# Shaping an antibody against a 4Fe-4S ferredoxin-type protein

An arginine sits in a loop just beyond a short, partly hydrophobic helix in the target, a 4Fe-4S ferredoxin-type domain-containing protein from Chloroflexota. The binder is an antibody Fv. All structures and binding outcomes here are computer predictions, not measurements.

Target sequence: MALPTILVDDEKCHDPLSCRKCLLVCPTRVLGLGTSVGPEKFKQIDPAFFVVRGVRFQFCTGCDKCVEVCPTHAIQISFDGGKVA

Starting antibody: VH: QVQLQQSGPRLVRPSQTLSLTCAISGDSVSSEFVIWSWIRQSPSRGLEWLGRTYYLAKWFNDYAVSVKSRITVNPDTSRNQFTLQLNSVTPEDTALYYCARDDDESLFFDPLYFAYWGQGTLVTVSS VL: QSALTQPASVSGSPGQSITISCTGTSSDVGYLYFLNWYQQHPDKAPKVLLYEVSKRPSGVSSRFSGSKSGNTASLTISGLQAEDQADYHCSSLGSGGNVVFGGGTKLTVL

In silico complex, binder last:
């Protein structure tokens, strides 16, 4: 079975902590929040420190709900099953 | 305080459509980041999740594979409720039906559990 | 048939600790990361006890604790009390995003 590649454009998804829509809509909870900085910099919370990643990508079903709900079109999903493009 | 009040007929004949309603107080069916589900319970099958509806910029639905061809869950924003319709019922659909709210408002949306439940409606499918 | 397997019944005496198991398969319920436990008294709706294996919602006694090893999650009730007599259900996410429940365990307090 092809595993998905989940790409998130961090420039388009600039405030994931406020939005969070893709996190809720995913039926298998593939997407999660991470940080782009270490714990020492968390003394001052900045929305730019948060990113969305496919933290459980092995559970992705390809339903595309996260792509549909994303207001800035920051998410792309592809599968490595390319018999046809 | 969130309360879920169920209504609907308790007897349904085979091949007909089972219809149940869950009225919501203390919250809105269209609140973002909350999920409205139907779950049923029978002695032979235990608890069975059937499906859900939720609003995130638009309406979404997810249905259990076992009933996907027969189920519809719809919100009704004007009456602040959501409904279950299960088509082509058989005696195997006899169960105690619950509506529930998924309490998934954590900062990171990791937990998925049913914090609020309706009172339950026992539906018997027989002729 | 449930993808999460629980024993049909367990029993214990007041003051004892008991453990209820919930076992899945890696292909069907590999999402034990999101395993919840519910308590259900007769004629009442289920009530959440634990979520994400071991986390307790506000208001739930610390006598209830949870753990996971491999494909088996465990609910432990310490200091067993008469009011703990109830049915206990585990639930998690299935491979297709379905919510799945175990078959339930009837706890009898002797």
């Amino acid at each position: 079975m092809a595993l998905p590649t989940i790409l998130v454009d961090d420039e388009k998804c600039h405030d994931p902590l406020s939005c969070r829509k893709c996190l809720l809509v995913c039926p298998t909870r593939v997407l999660g929040l991470g940080t782009s900085v270490g714990p020492e910099k968390f003394k001052q919370i900045d929305p730019a420190f948060f990113v969305v990643r496919g933290v459980r990508f092995q559970f992705c079903t390809g339903c595309d709900k996260c792509v549909e709900v994303c207001p800035t079109h920051a998410i792309q999903i592809s599968f490595d099953g390319g018999k046809v493009a | 305080q969130v309360q879920l009040q169920q209504s609907g007929p308790r007897l349904v004949r085979p091949s007909q459509t089972l219809s149940l309603t869950c009225a919501i107080s203390g919250d809105s069916v269209s609140s973002e980041f909350v999920i409205w589900s139907w779950i049923r319970q029978s002695p032979s099958r235990g608890l069975e999740w059937l499906g859900r509806t939720y609003y995130l910029a638009k309406w979404f639905n997810d249905y259990a594979v076992s009933v996907k061809s027969r189920i519809t869950v719809n919100p009704d924003t004007s009456r602040n409720q959501f409904t279950l319709q299960l088509n082509s019922v058989t005696p195997e659909d006899t169960a105690l039906y619950y509506c529930a709210r998924d309490d998934d408002e954590s900062l990171f949306f990791d937990p998925l559990y049913f914090a609020y439940w309706g009172q339950g409606t026992l539906v018997t499918v027989s002729s | 048939q449930s993808a999460l397997t629980q024993p049909a019944s367990v029993s214990g005496s007041p003051g004892q600790s008991i453990t209820i198991s919930c076992t899945g398969t890696s292909s069907d319920v590999g999402y034990l990361y999101f395993l919840n436990w519910y308590q259900q008294h007769p004629d009442k709706a289920p009530k959440v006890l634990l979520y994400e294996v071991s986390k307790r919602p506000s208001g739930v006694s610390s006598r209830f604790s949870g753990s996971k090893s491999g494909n088996t999650a465990s609910l432990t009730i310490s200091g067993l009390q008469a009011e703990d007599q109830a049915d206990y259900h585990c639930s998690s996410l299935g491979s297709g995003g379905n919510v799945v429940f175990g078959g339930g365990t009837k706890l009898t307090v002797l």

Numbering is sequential along each chain, not by antibody convention. Each step mutates the parent sequence, the best design so far.

## 1. Heavy-chain I35T and F109N

I35 lies in CDR-H1 and F109 in CDR-H3; neither has assignable contacts, because the starting antibody cannot be placed reliably on the target. In this binder, the two polar replacements reduce predicted binding. The variant's placement is also uncertain, so contacts offer no explanation.

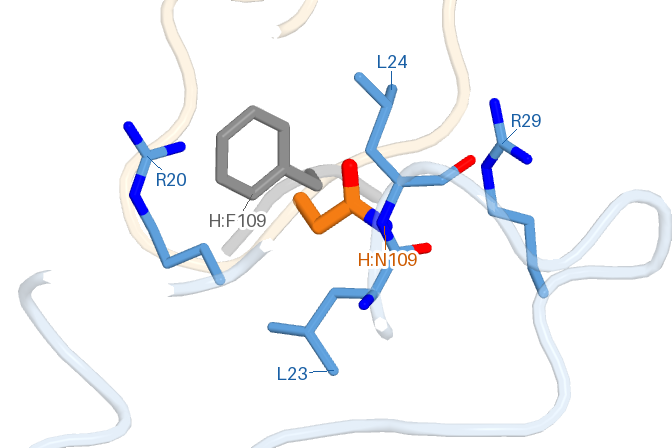
Heavy-chain F109N is shown with the old side chain gray, the new one orange, and target R20, L23, L24 and R29 blue. Each close-up shows one of several predicted models, with close polar atoms joined by dashes; the text follows the consensus of the predictions, so the two can differ.

## 2. Heavy-chain K58E and light-chain G97M

These mutations reverse a CDR-H2 charge and add a CDR-L3 side chain, again at positions without known partners. The bottom line is poorer predicted binding. No dependable complex emerges to show why, and the parent sequence stands.

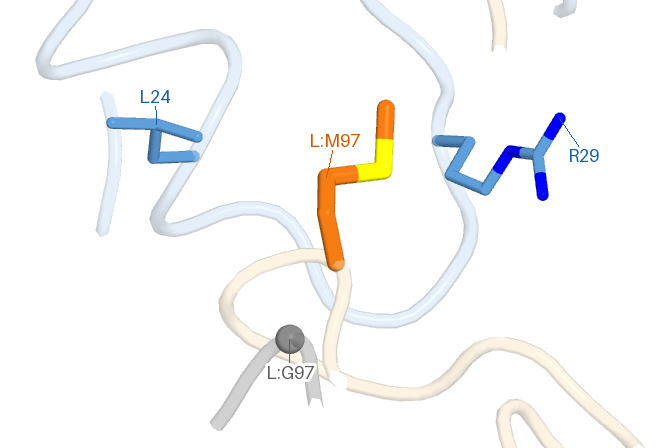
Light-chain G97M appears near target L24 and R29, with the old binder laid onto the new pose.

## 3. Heavy-chain F33Y

This mutation adds a hydroxyl to a CDR-H1 ring with no defined contacts. In summary, it is a predicted improvement and is carried forward. The antibody now docks credibly: Y33 lies against target K21 and L24 and hydrogen-bonds to K21 and the C19 backbone. The hydroxyl probably fixes the ring's position through directional bonds that phenylalanine cannot make.

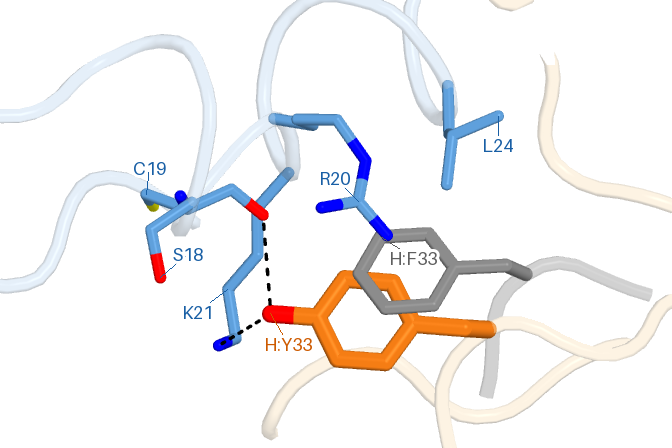
Heavy-chain F33Y is drawn with target C19, R20, K21 and L24.

## 4. Heavy-chain K58Y and F109N

In the parent sequence, K58 forms a salt bridge with target E68, and F109 rests against target R20. In this binder, replacing both greatly reduces predicted binding. Reliable docking is lost, plausibly through removal of the charge pair, the aromatic surface or both.

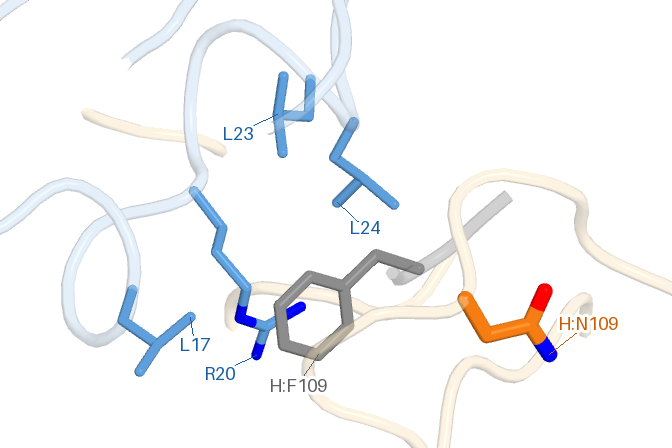
Heavy-chain F109N appears beside target L17, R20, L23 and L24.

## 5. Light-chain Y31F and L93Y

Y31 in CDR-L1 touches target F59, while L93 in CDR-L3 meets target R29. The net result is poorer predicted binding, with no settled placement. Tyrosine may crowd position 93, but its effect cannot be separated from the hydroxyl lost at 31.

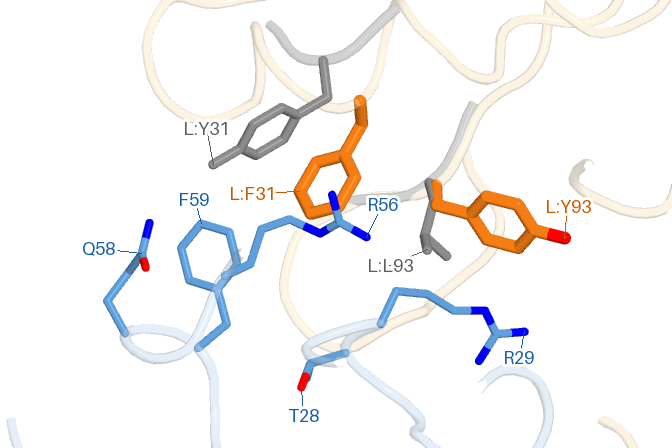
Light-chain L93Y and Y31F are overlaid on the earlier pose near target T28, R29, R56 and F59.

## 6. Heavy-chain F109I

A branched aliphatic side chain replaces the ring lying against target R20. In summary, the change is predicted to be neutral and is not kept. I109 contacts target L23 and L24 instead, suggesting that one nonpolar contact substitutes for another.

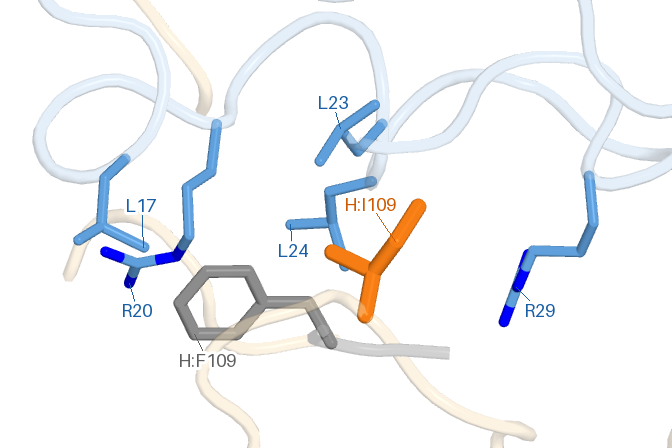
Heavy-chain F109I is shown among target R20, L23 and L24.

## 7. Heavy-chain Y33F and E105Y

Y33 hydrogen-bonds to target C19 and K21, whereas E105 in CDR-H3 has no consistent partner. In this binder, the two mutations reduce predicted binding. Docking becomes uncertain again, which fits the hydroxyl's role in step 3, although E105Y may contribute.

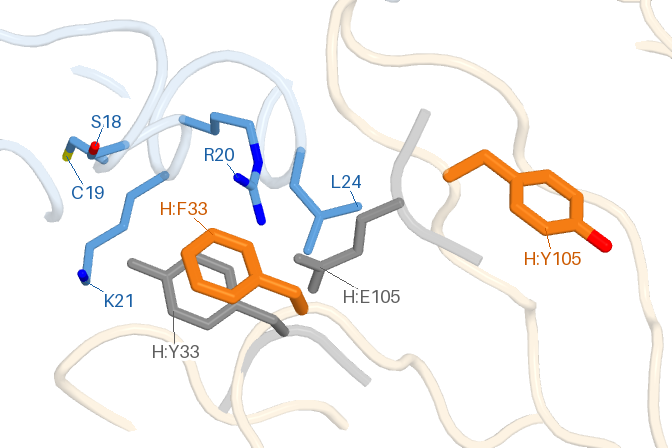
Heavy-chain Y33F and E105Y appear with target C19, K21 and L24.

## 8. Heavy-chain L112Y

Tyrosine replaces a CDR-H3 leucine that touches target L24. The bottom line is essentially unaffected predicted binding, so leucine stays. Y112 hydrogen-bonds to the target L24 backbone and leans on R29, perhaps only offsetting the hydrophobic contact it gives up.

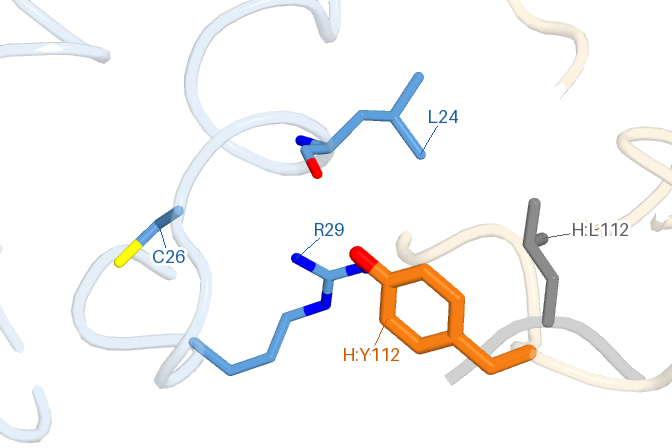
Heavy-chain L112Y is drawn beside target L24, C26 and R29.

## 9. Heavy-chain S31K and light-chain N98T

Neither S31 in CDR-H1 nor N98 in CDR-L3 engages the target consistently. In summary, the pair is a predicted improvement, and both mutations enter the parent sequence.

Light-chain T98 hydrogen-bonds to the target P27 backbone, while heavy-chain K31 finds no regular partner. Heavy-chain L112 now reaches target R29, and light-chain Y33 and L93 reach target F59, although heavy-chain E32 loses its salt bridge to target K21. Better seating of the light chain may explain the gain, but neither mutation can be credited alone.

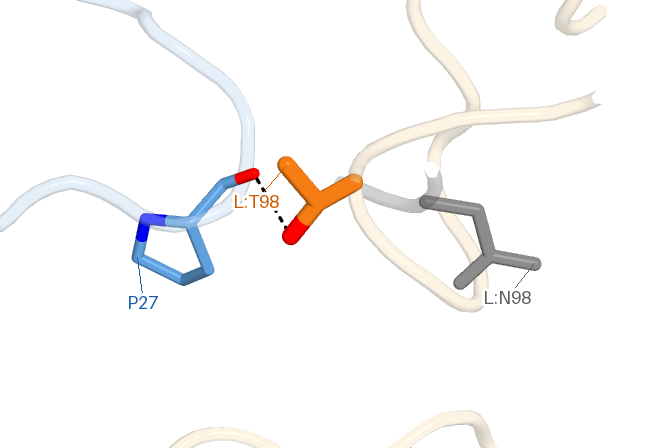
Light-chain N98T is shown with target P27.

## 10. Heavy-chain F108V

This mutation shrinks a CDR-H3 side chain nestled against target L17 and F50. In this binder, it reduces predicted binding. Valine makes no lasting contact and is probably too short to reach that hydrophobic patch. The salt bridge from heavy-chain E32 to target K21 returns without making up the loss.

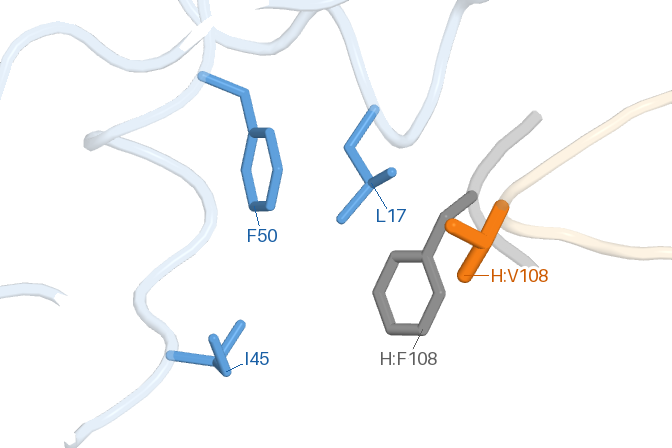
Heavy-chain F108V appears near target L17, I45 and F50.

## 11. Heavy-chain Y54L and L56R

In CDR-H2, Y54 touches target V25 and hydrogen-bonds to its backbone, while L56 covers target K21, L24 and V25. The net result of replacing them is far poorer predicted binding, with no trustworthy placement. Arginine seems ill suited to a hydrophobic patch bordered by lysine, though Y54L may share the blame.

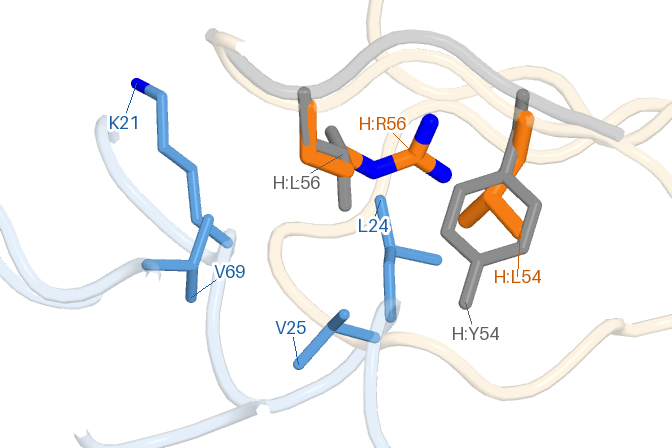
Heavy-chain L56R and Y54L are overlaid on the earlier pose with target K21, L24, V25 and V69.

## 12. Heavy-chain Y54I and L112Y

Y54 engages target V25, and L112 rests against target R29. In summary, mutating both is a large predicted improvement, and the pair is carried forward.

I54 contacts target L24, and Y112 stays against R29. Heavy-chain R52 gains hydrogen bonds to the target L24 and V25 backbones, and heavy-chain L56 reaches target V69. A smaller residue at 54 may let CDR-H2 settle closer. L112Y was neutral alone, but in an earlier parent sequence, so the credit remains shared.

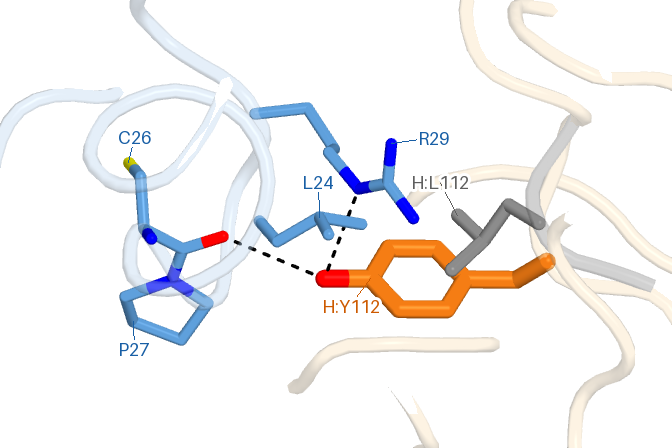
Heavy-chain L112Y is shown among target L24, C26, P27 and R29.

## 13. Heavy-chain K58L

K58 lies along target E68 and forms a salt bridge with it. In this binder, leucine reduces predicted binding. L58 still touches E68 but cannot pair with its charge, which points to the salt bridge as the useful feature.

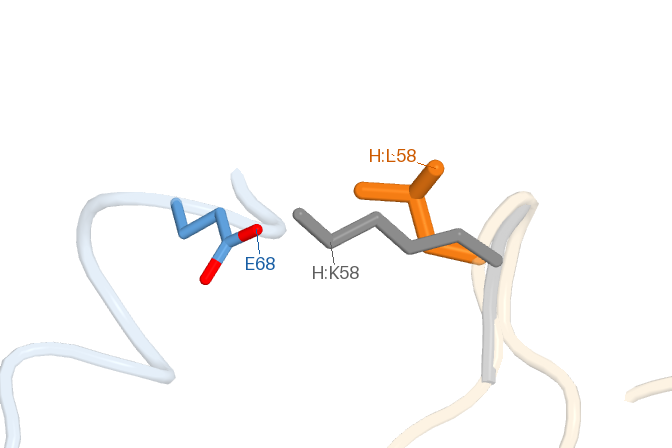
Heavy-chain K58L appears beside target E68.

## 14. Light-chain Y31N

A small amide replaces a ring that contacts target F59. The bottom line is about the same predicted binding, and tyrosine is retained. N31 has no regular partner, and heavy-chain F108 loses touch with target I45, so both contacts appear dispensable.

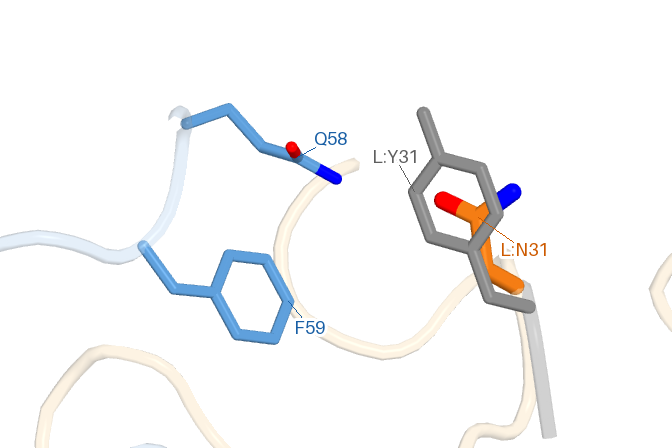
Light-chain Y31N is drawn with target Q58 and F59.

## 15. Heavy-chain F109Y and Y112G

F109 now contacts target L33, and Y112 contacts target R29. In summary, the pair is predicted to be neutral and is not adopted. G112 disengages and heavy-chain F108 leaves target I45. However, Y109 keeps L33, adds target L23 and hydrogen-bonds through its own backbone to R29, which heavy-chain P111 also meets. These gains may balance the losses.

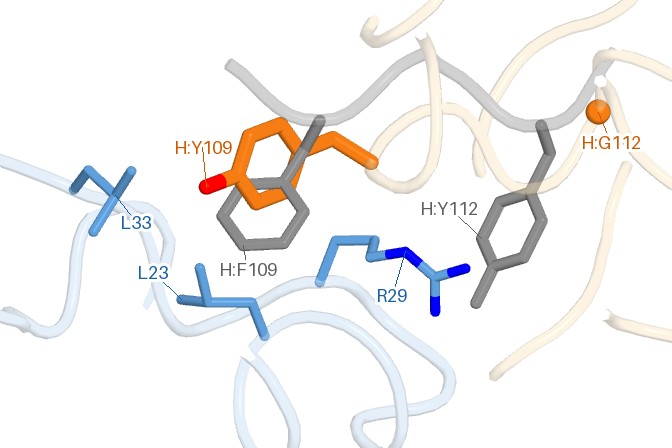
Heavy-chain F109Y and Y112G appear near target L23, R29 and L33, with the old binder laid onto the new pose.

## 16. Heavy-chain E32Y and Y112F

E32 in CDR-H1 only grazes target K21, while Y112 lies against target R29. In this binder, the pair sharply reduces predicted binding. The antibody docks differently, with Y32 on target I45 and F112 unengaged. The new ring at 32 may favor a poorer arrangement, although the two effects are not separated.

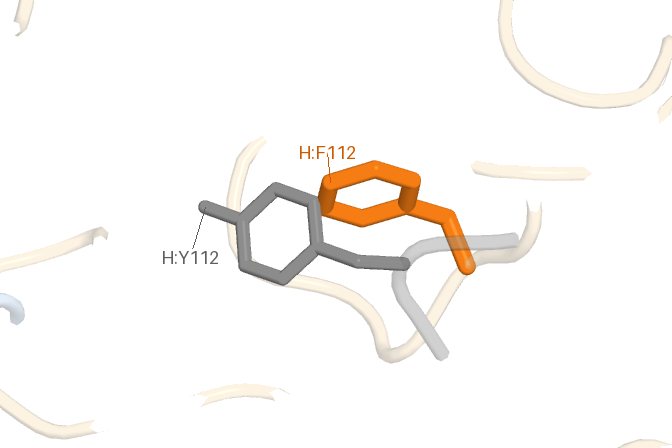
Heavy-chain Y112F is shown with the old binder laid onto the new pose and no target residue near enough to draw.

## 17. Heavy-chain A57Y and F60R

In CDR-H2, A57 just brushes target K21, whereas F60 spreads across target V25, K65, E68 and V69. The net result is far poorer predicted binding, and the parent sequence stands. Docking becomes unreliable, possibly because tyrosine crowds position 57 or because arginine replaces a broad nonpolar contact with a positive charge near K65.

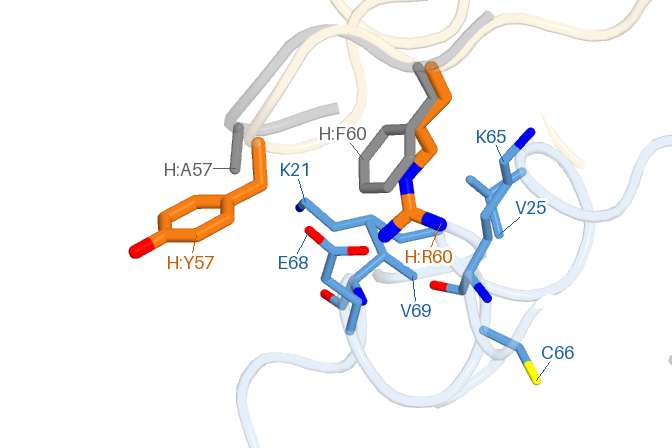
Heavy-chain F60R and A57Y are overlaid on the earlier pose with target K21, V25, K65, E68 and V69.

## What the target asks of a binder

The best design, from step 12, carries heavy-chain S31K, F33Y, Y54I and L112Y with light-chain N98T. It is predicted to bind far better than the start, through a confidently modelled interface.

Final antibody: VH: QVQLQQSGPRLVRPSQTLSLTCAISGDSVSKEYVIWSWIRQSPSRGLEWLGRTIYLAKWFNDYAVSVKSRITVNPDTSRNQFTLQLNSVTPEDTALYYCARDDDESLFFDPYYFAYWGQGTLVTVSS VL: QSALTQPASVSGSPGQSITISCTGTSSDVGYLYFLNWYQQHPDKAPKVLLYEVSKRPSGVSSRFSGSKSGNTASLTISGLQAEDQADYHCSSLGSGGTVVFGGGTKLTVL

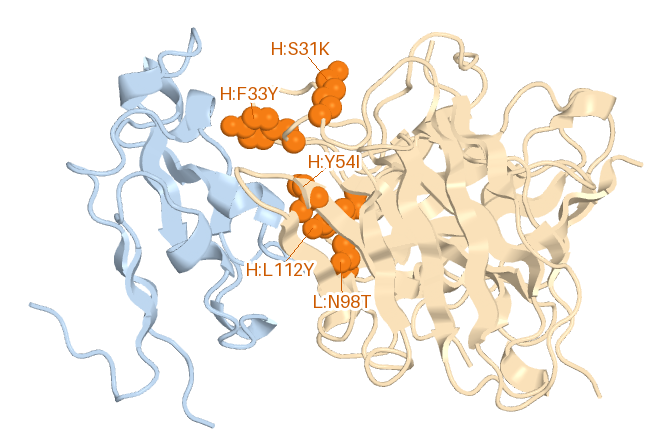
The final complex shows the target in pale blue, the binder in pale orange and the mutated side chains as orange spheres.

The predictions favor nonpolar cover over target L24 and V25, edged by specific polar bonds. On the heavy chain, this means tyrosine at 33 for target C19 and K21, arginine at 52 for the target backbone, and lysine at 58 for target E68. An aromatic ring at 108 reaches target F50. Aliphatic I54 and L56 and aromatic F60 also appear suitable, although their evidence comes from paired mutations.

Light-chain Y33, F34 and L93 supply ring and aliphatic surfaces around target R29, R56 and F59. Light-chain 31 and heavy-chain 109 and 112 tolerate some variation.

The predictions disfavor removing the hydroxyl at heavy-chain 33, the charge at 58 or the bulk at 108. Less conclusively, they also argue against arginine at heavy-chain 56 or 60, asparagine at 109, and tyrosine at 32, 57 or light-chain 93.